User: The target is RIPOR family member 3-like, from Euteleostomi. Its sequence is: MQRAFSKCPPSRASRESLQELGRSLQECTEDMWLIEGALEVHLGEFHVRMKGLVGYARLCPGDQYEVLMRLGRQRWKLKGRIESDDSQTWDEEEKAFIPTLHENFEIKVTELRGLSSLAVGTVTCDITDFFTTRPHVIVVDITELGTIKLQLEVLWK

The starting design is a 66-residue minibinder: SELAALERELNRLDRRDRRLYAMYRRVKKSPGGKSSRAQRMLRALTAEILRTEREIARVKREIRAQ

Computed backbone of the complex, before any changes:
């Protein structure tokens, strides 16, 4: 008795209603794309400030690092050193990026060893979290276990 | 020399660390990555990575002391 009803195909009217819902969802999706495009023209900039690397068990005095940040075609490359008192010296402090809603913020950290270099990690961040009205710090795990992290301060202007 | 031996050891440890992270990523991304076997392997890899990174720091400090 109950099992017989589960095998009936949908009626023609039910099928037409599903087709109309499908078209409405597609139109809604297309409208959202247009709204996103219009919003991008008003996104302003976000400013990224280098706060430093964190890694008690891994960072040693004398270590040198290169941090490359990229958003589409926009690039920012910094070189830094861990000093003998465990402070850090970086050759640049701040960079402005012009955001889009469809690009991700990529970070690559490399340890410099004389003429050679060692990749530490590459991480992709979703920039939608950068659009707040206050300066805020983001902490990015560079190694999968977080034994080296990167701290950035971000401000949307 | 002693410094050269330390620098060779550092290079060896760096290669070991990179290989351990590659294995960690492979196990974690695998279709069976949530299984008991995979989780035991991830714990073992974590321990070896942390041990290797402590050794790297020790060797760097020894090089600096030369």
């Amino acid at each position: 008795m109950q099992r017989a009803f589960s095998k009936c195909p949908p009626s023609r009217a039910s099928r037409e209603s599903l087709q109309e819902l499908g078209r409405s969802l597609q139109e809604c999706t297309e409208d959202m794309w247009l709204i996103e495009g219009a919003l991008e023209v008003h996104l302003g900039e976000f400013h990224v400030r280098m706060k430093g690397l964190v890694g008690y068990a891994r960072l040693c005095p004398g270590d040198q690092y290169e941090v490359l940040m990229r958003l589409g075609r926009q690039r920012w490359k910094l070189k830094g050193r861990i000093e003998s008192d465990d402070s850090q010296t970086w050759d640049e402090e701040e960079k402005a990026f012009i955001p889009t809603l469809h690009e991700n913020f990529e970070i690559k950290v490399t340890e410099l060893r004389g003429l050679s270099s060692l990749a530490v990690g590459t991480v992709t961040c979703d920039i939608t979290d950068f659009f707040t009205t206050r300066p805020h710090v983001i902490v990015v795990d560079i190694t999968e276990l977080g034994t080296i992290k990167l701290q950035l301060e971000v401000l949307w202007k | 020399s002693e410094l050269a031996a330390l620098e060779r050891e550092l290079n060896r440890l760096d290669r070991r660390d990179r290989r351990l992270y590659a294995m960690y990523r492979r196990v974690k991304k695998s279709p069976g990555g949530k299984s008991s076997r995979a989780q035991r392997m991830l714990r073992a890899l974590t321990a070896e990575i942390l041990r290797t990174e402590r050794e790297i720091a020790r060797v760097k400090r020894e090089i600096r002391a030369q």

Where does it sit?

Model: Its two helices lie across target strands and loops that mix charged residues (R58, D63, E111, R113, E144) with nonpolar ones (C60, P61, L118, L145). All structures and outcomes here are computed by prediction rather than measured.

User: Does changing the binder's L to Y at position 10 and K to H at position 60 enhance binding?

Model: No, it reduces predicted binding. Binder L10 rests against target R113, while binder K60 forms salt bridges with target D63 and E111. The variant has no reliable placement, but a shorter, mostly neutral histidine plausibly loses those bridges. Either substitution could be responsible.

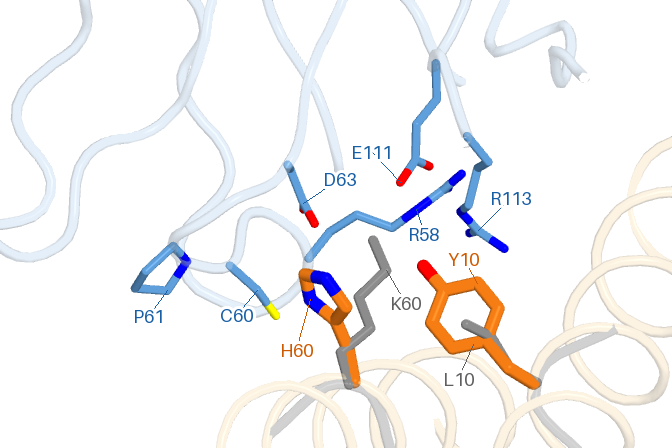
L to Y at position 10 and K to H at position 60 are overlaid on the earlier pose, old side chains gray and new orange, with target residues including D63, E111 and R113 blue. Here and below, any dashes link polar atoms that lie close in one sampled model; the text goes by what most predictions agree on, which may be fewer bonds.

User: Would R to F at position 18 with E to Q at position 53 compromise the binder's hold?

Model: Yes, the predicted hold loosens. Binder R18 only grazes target L118, whereas binder E53 pairs with target R58 and hydrogen-bonds to target T147. The new contacts are uncertain. Removing the charge facing R58 may matter, though that substitution is not isolated.

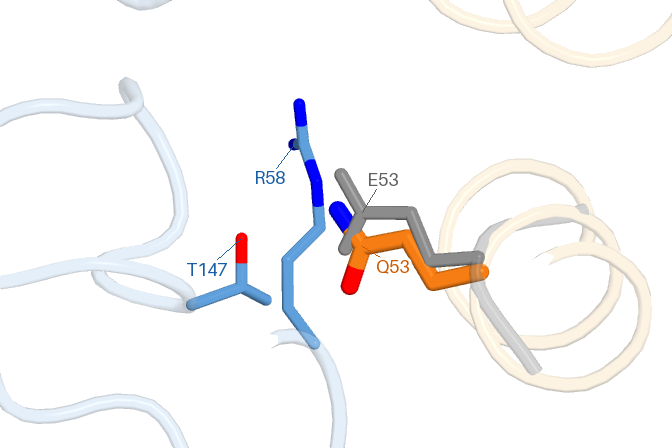
E to Q at position 53 is overlaid on the earlier pose beside target R58 and T147.

User: Would Y to K at position 21 hurt the binder's grip?

Model: Yes, it is expected to weaken binding. The tyrosine lies against target T143 and E144 and hydrogen-bonds to T147. Lysine yields no dependable pose, suggesting that a positive charge near E144 is not enough to replace those contacts.

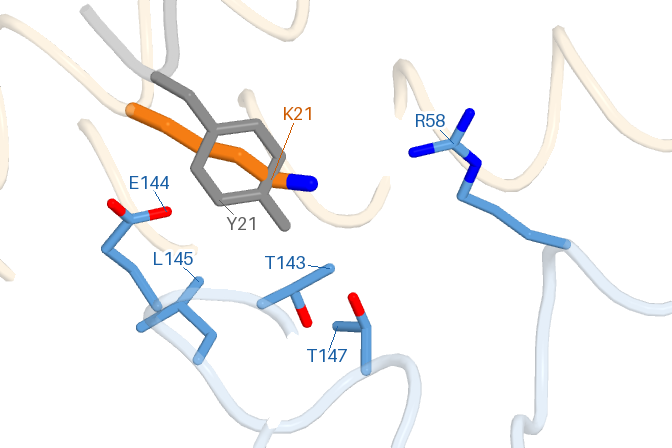
Y to K at position 21 appears with target T143, E144 and T147.

User: True or false: relative to the best design so far, D to N at position 14 would favor binding.

Model: False; predicted binding is about the same. Neutral asparagine keeps the contact with target L118 but gives up the salt bridge to R113. Binder E7 pairs with that arginine instead, perhaps compensating, while binder D17 loses its bridge to target R58. The starting design stays.

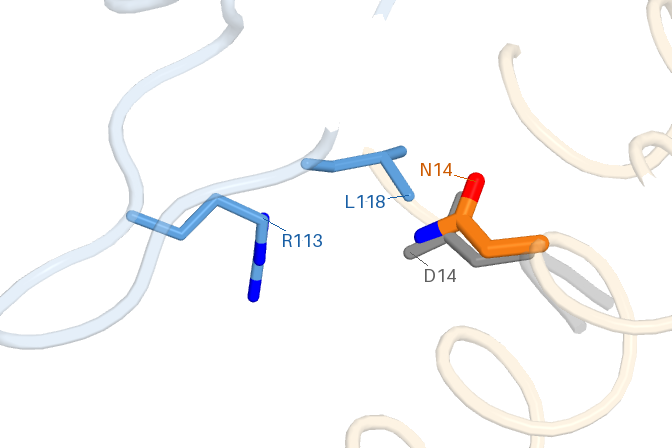
D to N at position 14 appears with target R113 and L118.

User: Describe how the design binds with D to H at position 14, D to E at position 17 and R to Y at position 25.

Model: It is predicted to bind more weakly than the starting design. The original residues form salt bridges with target R113, R58 and E144, respectively. Disturbing them together may cost too much, but the variant's contacts cannot be assigned.

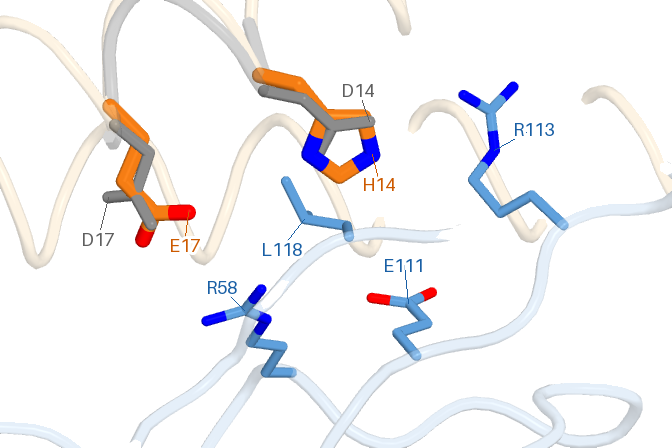
D to H at position 14 and D to E at position 17 appear with target R58 and R113.

User: True or false: L to F at position 10 changes binding very little.

Model: False; modelled binding deteriorates. Leucine sits against target R113, and phenylalanine leaves the binder without a clear placement. A rigid aromatic ring may fit poorly there, which would also be consistent with the earlier tyrosine design.

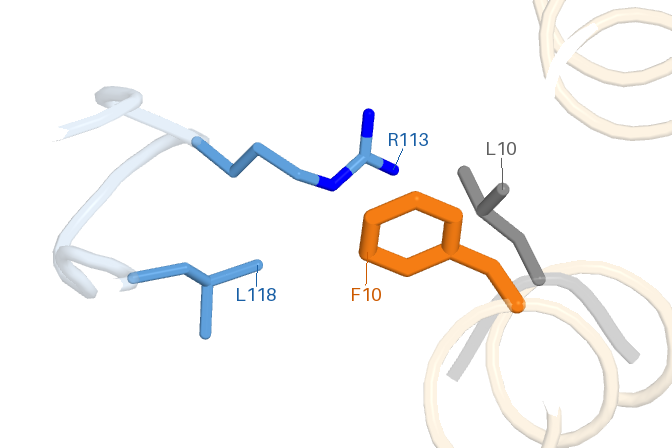
L to F at position 10 appears with target R113 and L118.

User: Does Y to R at position 21 with R to Y at position 64 enhance binding?

Model: Yes, it enhances predicted binding, and both carry forward in the best design so far. Binder R21 trades tyrosine's hydrogen bond to target T147 for one to the V120 backbone and a salt bridge with E144, despite target R58's nearby positive charge. Arginine's branched tip may link partners that lysine cannot.

Binder Y64 loses a hydrogen bond to the target's P61 backbone but lies against P61 and G62, and binder L50 now meets target L145. Neither substitution can be credited alone.

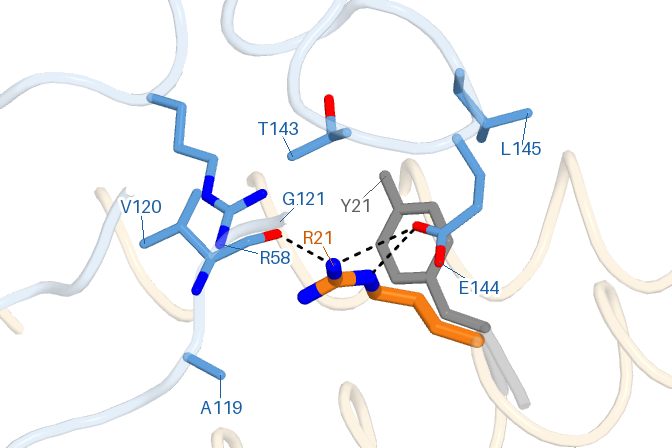
Y to R at position 21 appears with target R58, V120 and E144.

User: Would T to V at position 46, L to F at position 50 and E to I at position 53 compromise the hold?

Model: Yes, severely, according to the prediction. Binder T46 and L50 touch target L145, and binder E53 pairs with target R58. No trustworthy pose emerges. Isoleucine cannot form that salt bridge, although crowding around L145 might also contribute.

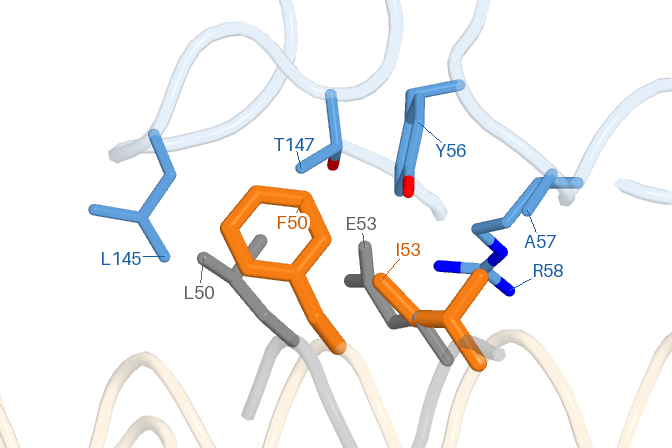
L to F at position 50 and E to I at position 53 appear with target R58, L145 and T147.

User: Would R to V at position 61 hurt the grip?

Model: Yes, it is predicted to weaken binding greatly. The arginine leans on target C60, and the variant's placement is unresolved. Valine is short and less suited to helices, but the known contact hardly explains so large a loss.

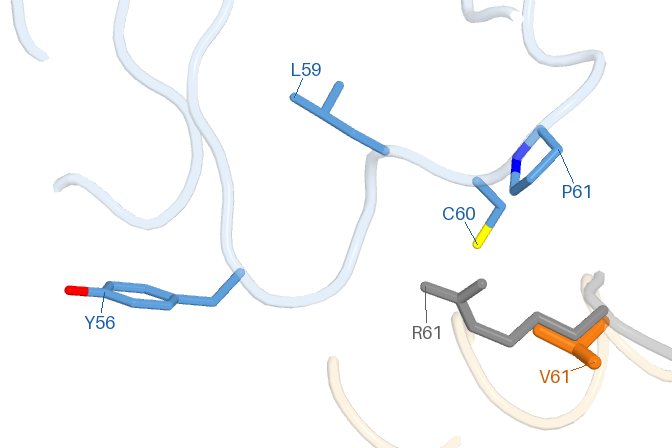
R to V at position 61 appears with target C60 and P61.

User: True or false: D to Q at position 14 would favor binding.

Model: False; it strongly disfavors predicted binding. Aspartate contacts target R113 and L118, while glutamine gives no reliable arrangement. Losing the charge seems an insufficient explanation, since asparagine is tolerated in the starting design.

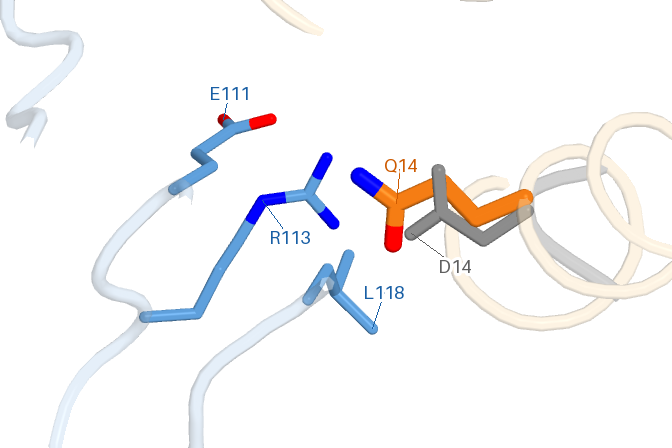
D to Q at position 14 is overlaid on the earlier pose beside target E111, R113 and L118.

User: Describe how the design binds with D to Y at position 14.

Model: It is predicted to bind about as well as the best design so far, which keeps its aspartate. Tyrosine loses the salt bridge but rests on target R113 and L118 and hydrogen-bonds to E111. Binder E7 again pairs with target R113, possibly helping to balance the exchange.

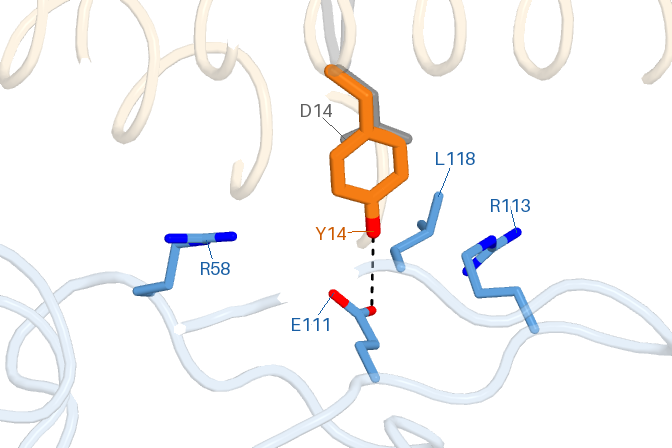
D to Y at position 14 appears with target E111, R113 and L118.

User: True or false: K to F at position 60, R to Y at position 61 and Y to W at position 64 together change binding very little.

Model: False; computed binding deteriorates sharply. The original residues cover the target stretch from C60 to D63. The new contacts are unknown, but phenylalanine cannot replace lysine's salt bridges to target D63 and E111, and the added bulk may also interfere.

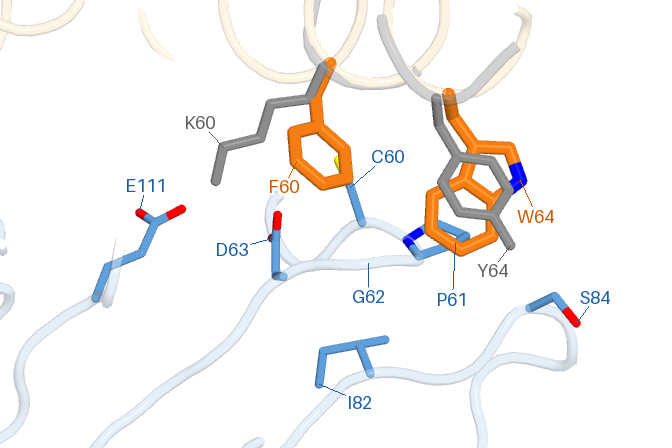
K to F at position 60 and Y to W at position 64 are overlaid on the earlier pose near target P61, D63 and E111.

User: Does combining L to F at position 50, K to M at position 60 and R to E at position 61 enhance binding?

Model: No, it greatly reduces predicted binding. The replaced residues touch target L145, C60, D63 and E111, and the variant cannot be placed with confidence. Methionine has roughly lysine's length without its charge, so lost salt bridges are one possible cause.

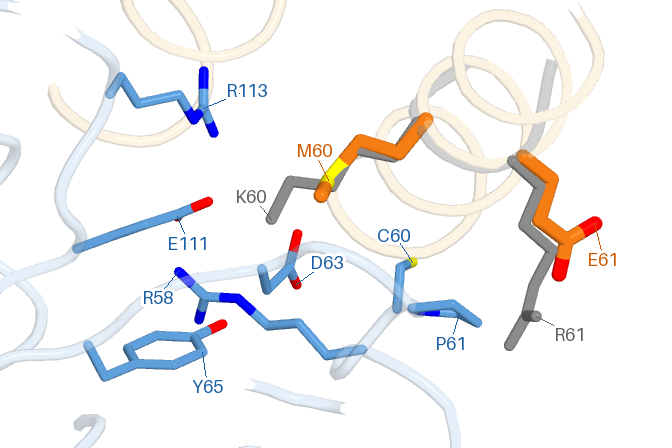
K to M at position 60 and R to E at position 61 are overlaid on the earlier pose near target C60, D63 and E111.

User: Would D to Q at position 17, R to Q at position 18 and A to G at position 57 compromise the hold?

Model: Unlikely; the predicted hold tightens greatly, and all three carry forward. Binder Q18 hydrogen-bonds to the backbone of target A119, where arginine has no stable contact. A neutral amide suits an exposed strand backbone. Position 17 loses its faint contact with target R58, and position 57 still only brushes target A57 and C60.

Elsewhere, binder L50 and E53 settle against target Y56, giving up the target L145 contact and T147 hydrogen bond respectively, and binder R21 reaches target T143. The gain belongs to the combination.

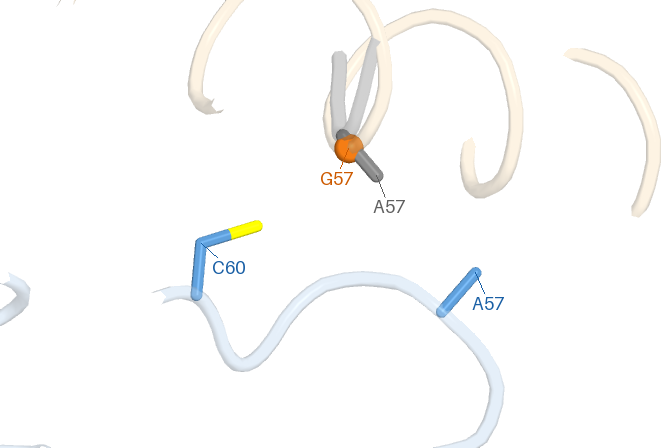
A to G at position 57 appears with target A57 and C60.

User: Would E to K at position 53 with K to E at position 60 hurt the grip?

Model: Yes, binding is expected to weaken greatly. Binder E53 pairs with target R58, and binder K60 with target D63 and E111. No firm pose results, but in the old arrangement both reversals would put like charges together, so repulsion is a likely cause.

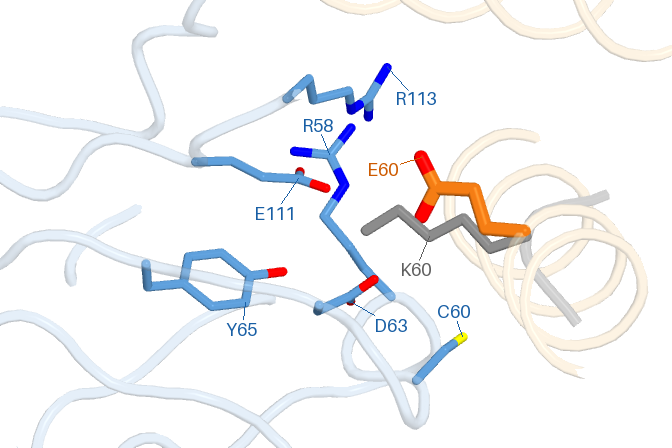
K to E at position 60 is overlaid on the earlier pose beside target D63 and E111.

User: True or false: I to Y at position 56 with K to R at position 60 would favor binding.

Model: False; it strongly disfavors modelled binding. Binder I56 rests on target R58, whose backbone accepts a hydrogen bond from binder K60. The variant's contacts are unresolved. Charge is preserved, so tyrosine's bulk or arginine's shape may be responsible.

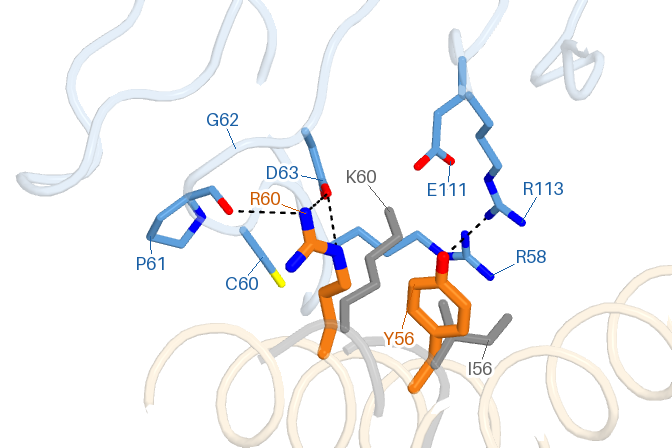
I to Y at position 56 and K to R at position 60 appear with target R58, D63 and E111.

User: Describe how the design binds with A to R at position 44.

Model: It is predicted to bind more tightly and becomes the best design so far. Neither residue at this position in the second helix makes lasting contact with the target, so the contacts do not explain the gain.

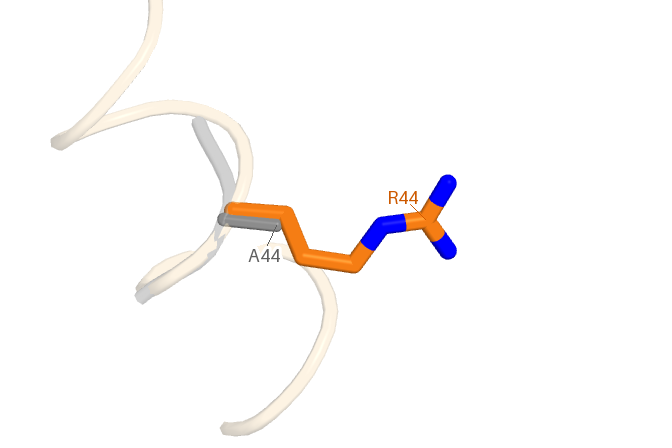
A to R at position 44 appears with no target residue close enough to draw.

User: True or false: L to W at position 10 with I to W at position 56 changes binding very little.

Model: False; predicted binding deteriorates sharply. Binder L10 and I56 lie against target R113 and R58, respectively. The variant has no dependable pose, and tryptophan may be too large at either position or both.

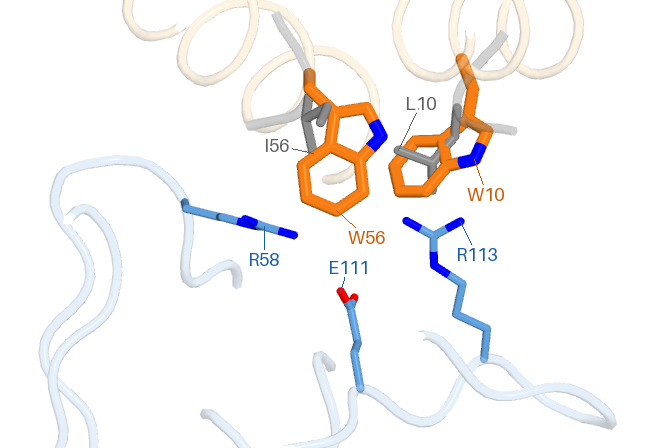
L to W at position 10 and I to W at position 56 appear with target R58, E111 and R113.

User: Which design is best overall?

Model: The design that adds R44 is predicted to bind far better than the start. It also carries Q17, Q18, R21, G57 and Y64: SELAALERELNRLDRRQQRLRAMYRRVKKSPGGKSSRAQRMLRRLTAEILRTEREIGRVKREIYAQ

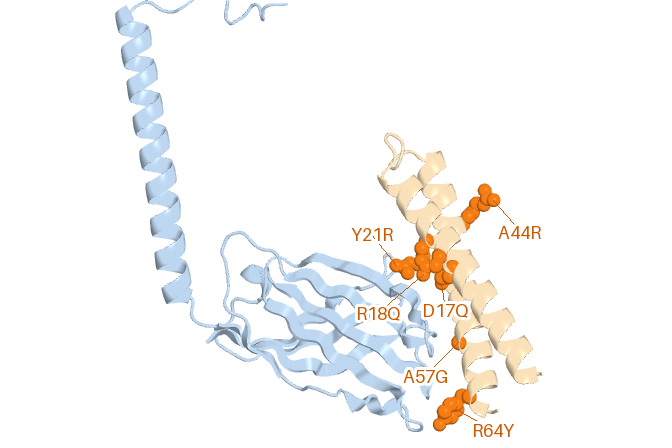
The final complex shows the target in pale blue and the binder in pale orange, with side chains that differ from the start as orange spheres.

User: What does this target want from a binder?

Model: The predictions favor matched charges and hydrogen bonds to the target's backbone. On the binder's first helix, that means leucine at position 10 against target R113, glutamine at 18 for target A119, and arginines at 21 and 25 around target E144.

On the second helix, they favor glutamate at 53 for target R58, lysine at 60 for target D63 and E111, arginine at 61 against target C60, and tyrosine at 64 over target P61 and G62. Binder Y24, T46 and I49 cover target L145, while binder L50 and I56 meet target Y56 and R58. Many of these preferences rest on combined substitutions or contacts alone.

The predictions disfavor aromatics at binder position 10, lysine at 21 and valine at 61, along with designs that replace E53 or K60 or enlarge I56. Position 14 accepts asparagine or tyrosine but not glutamine, so chemical resemblance alone is a poor guide there.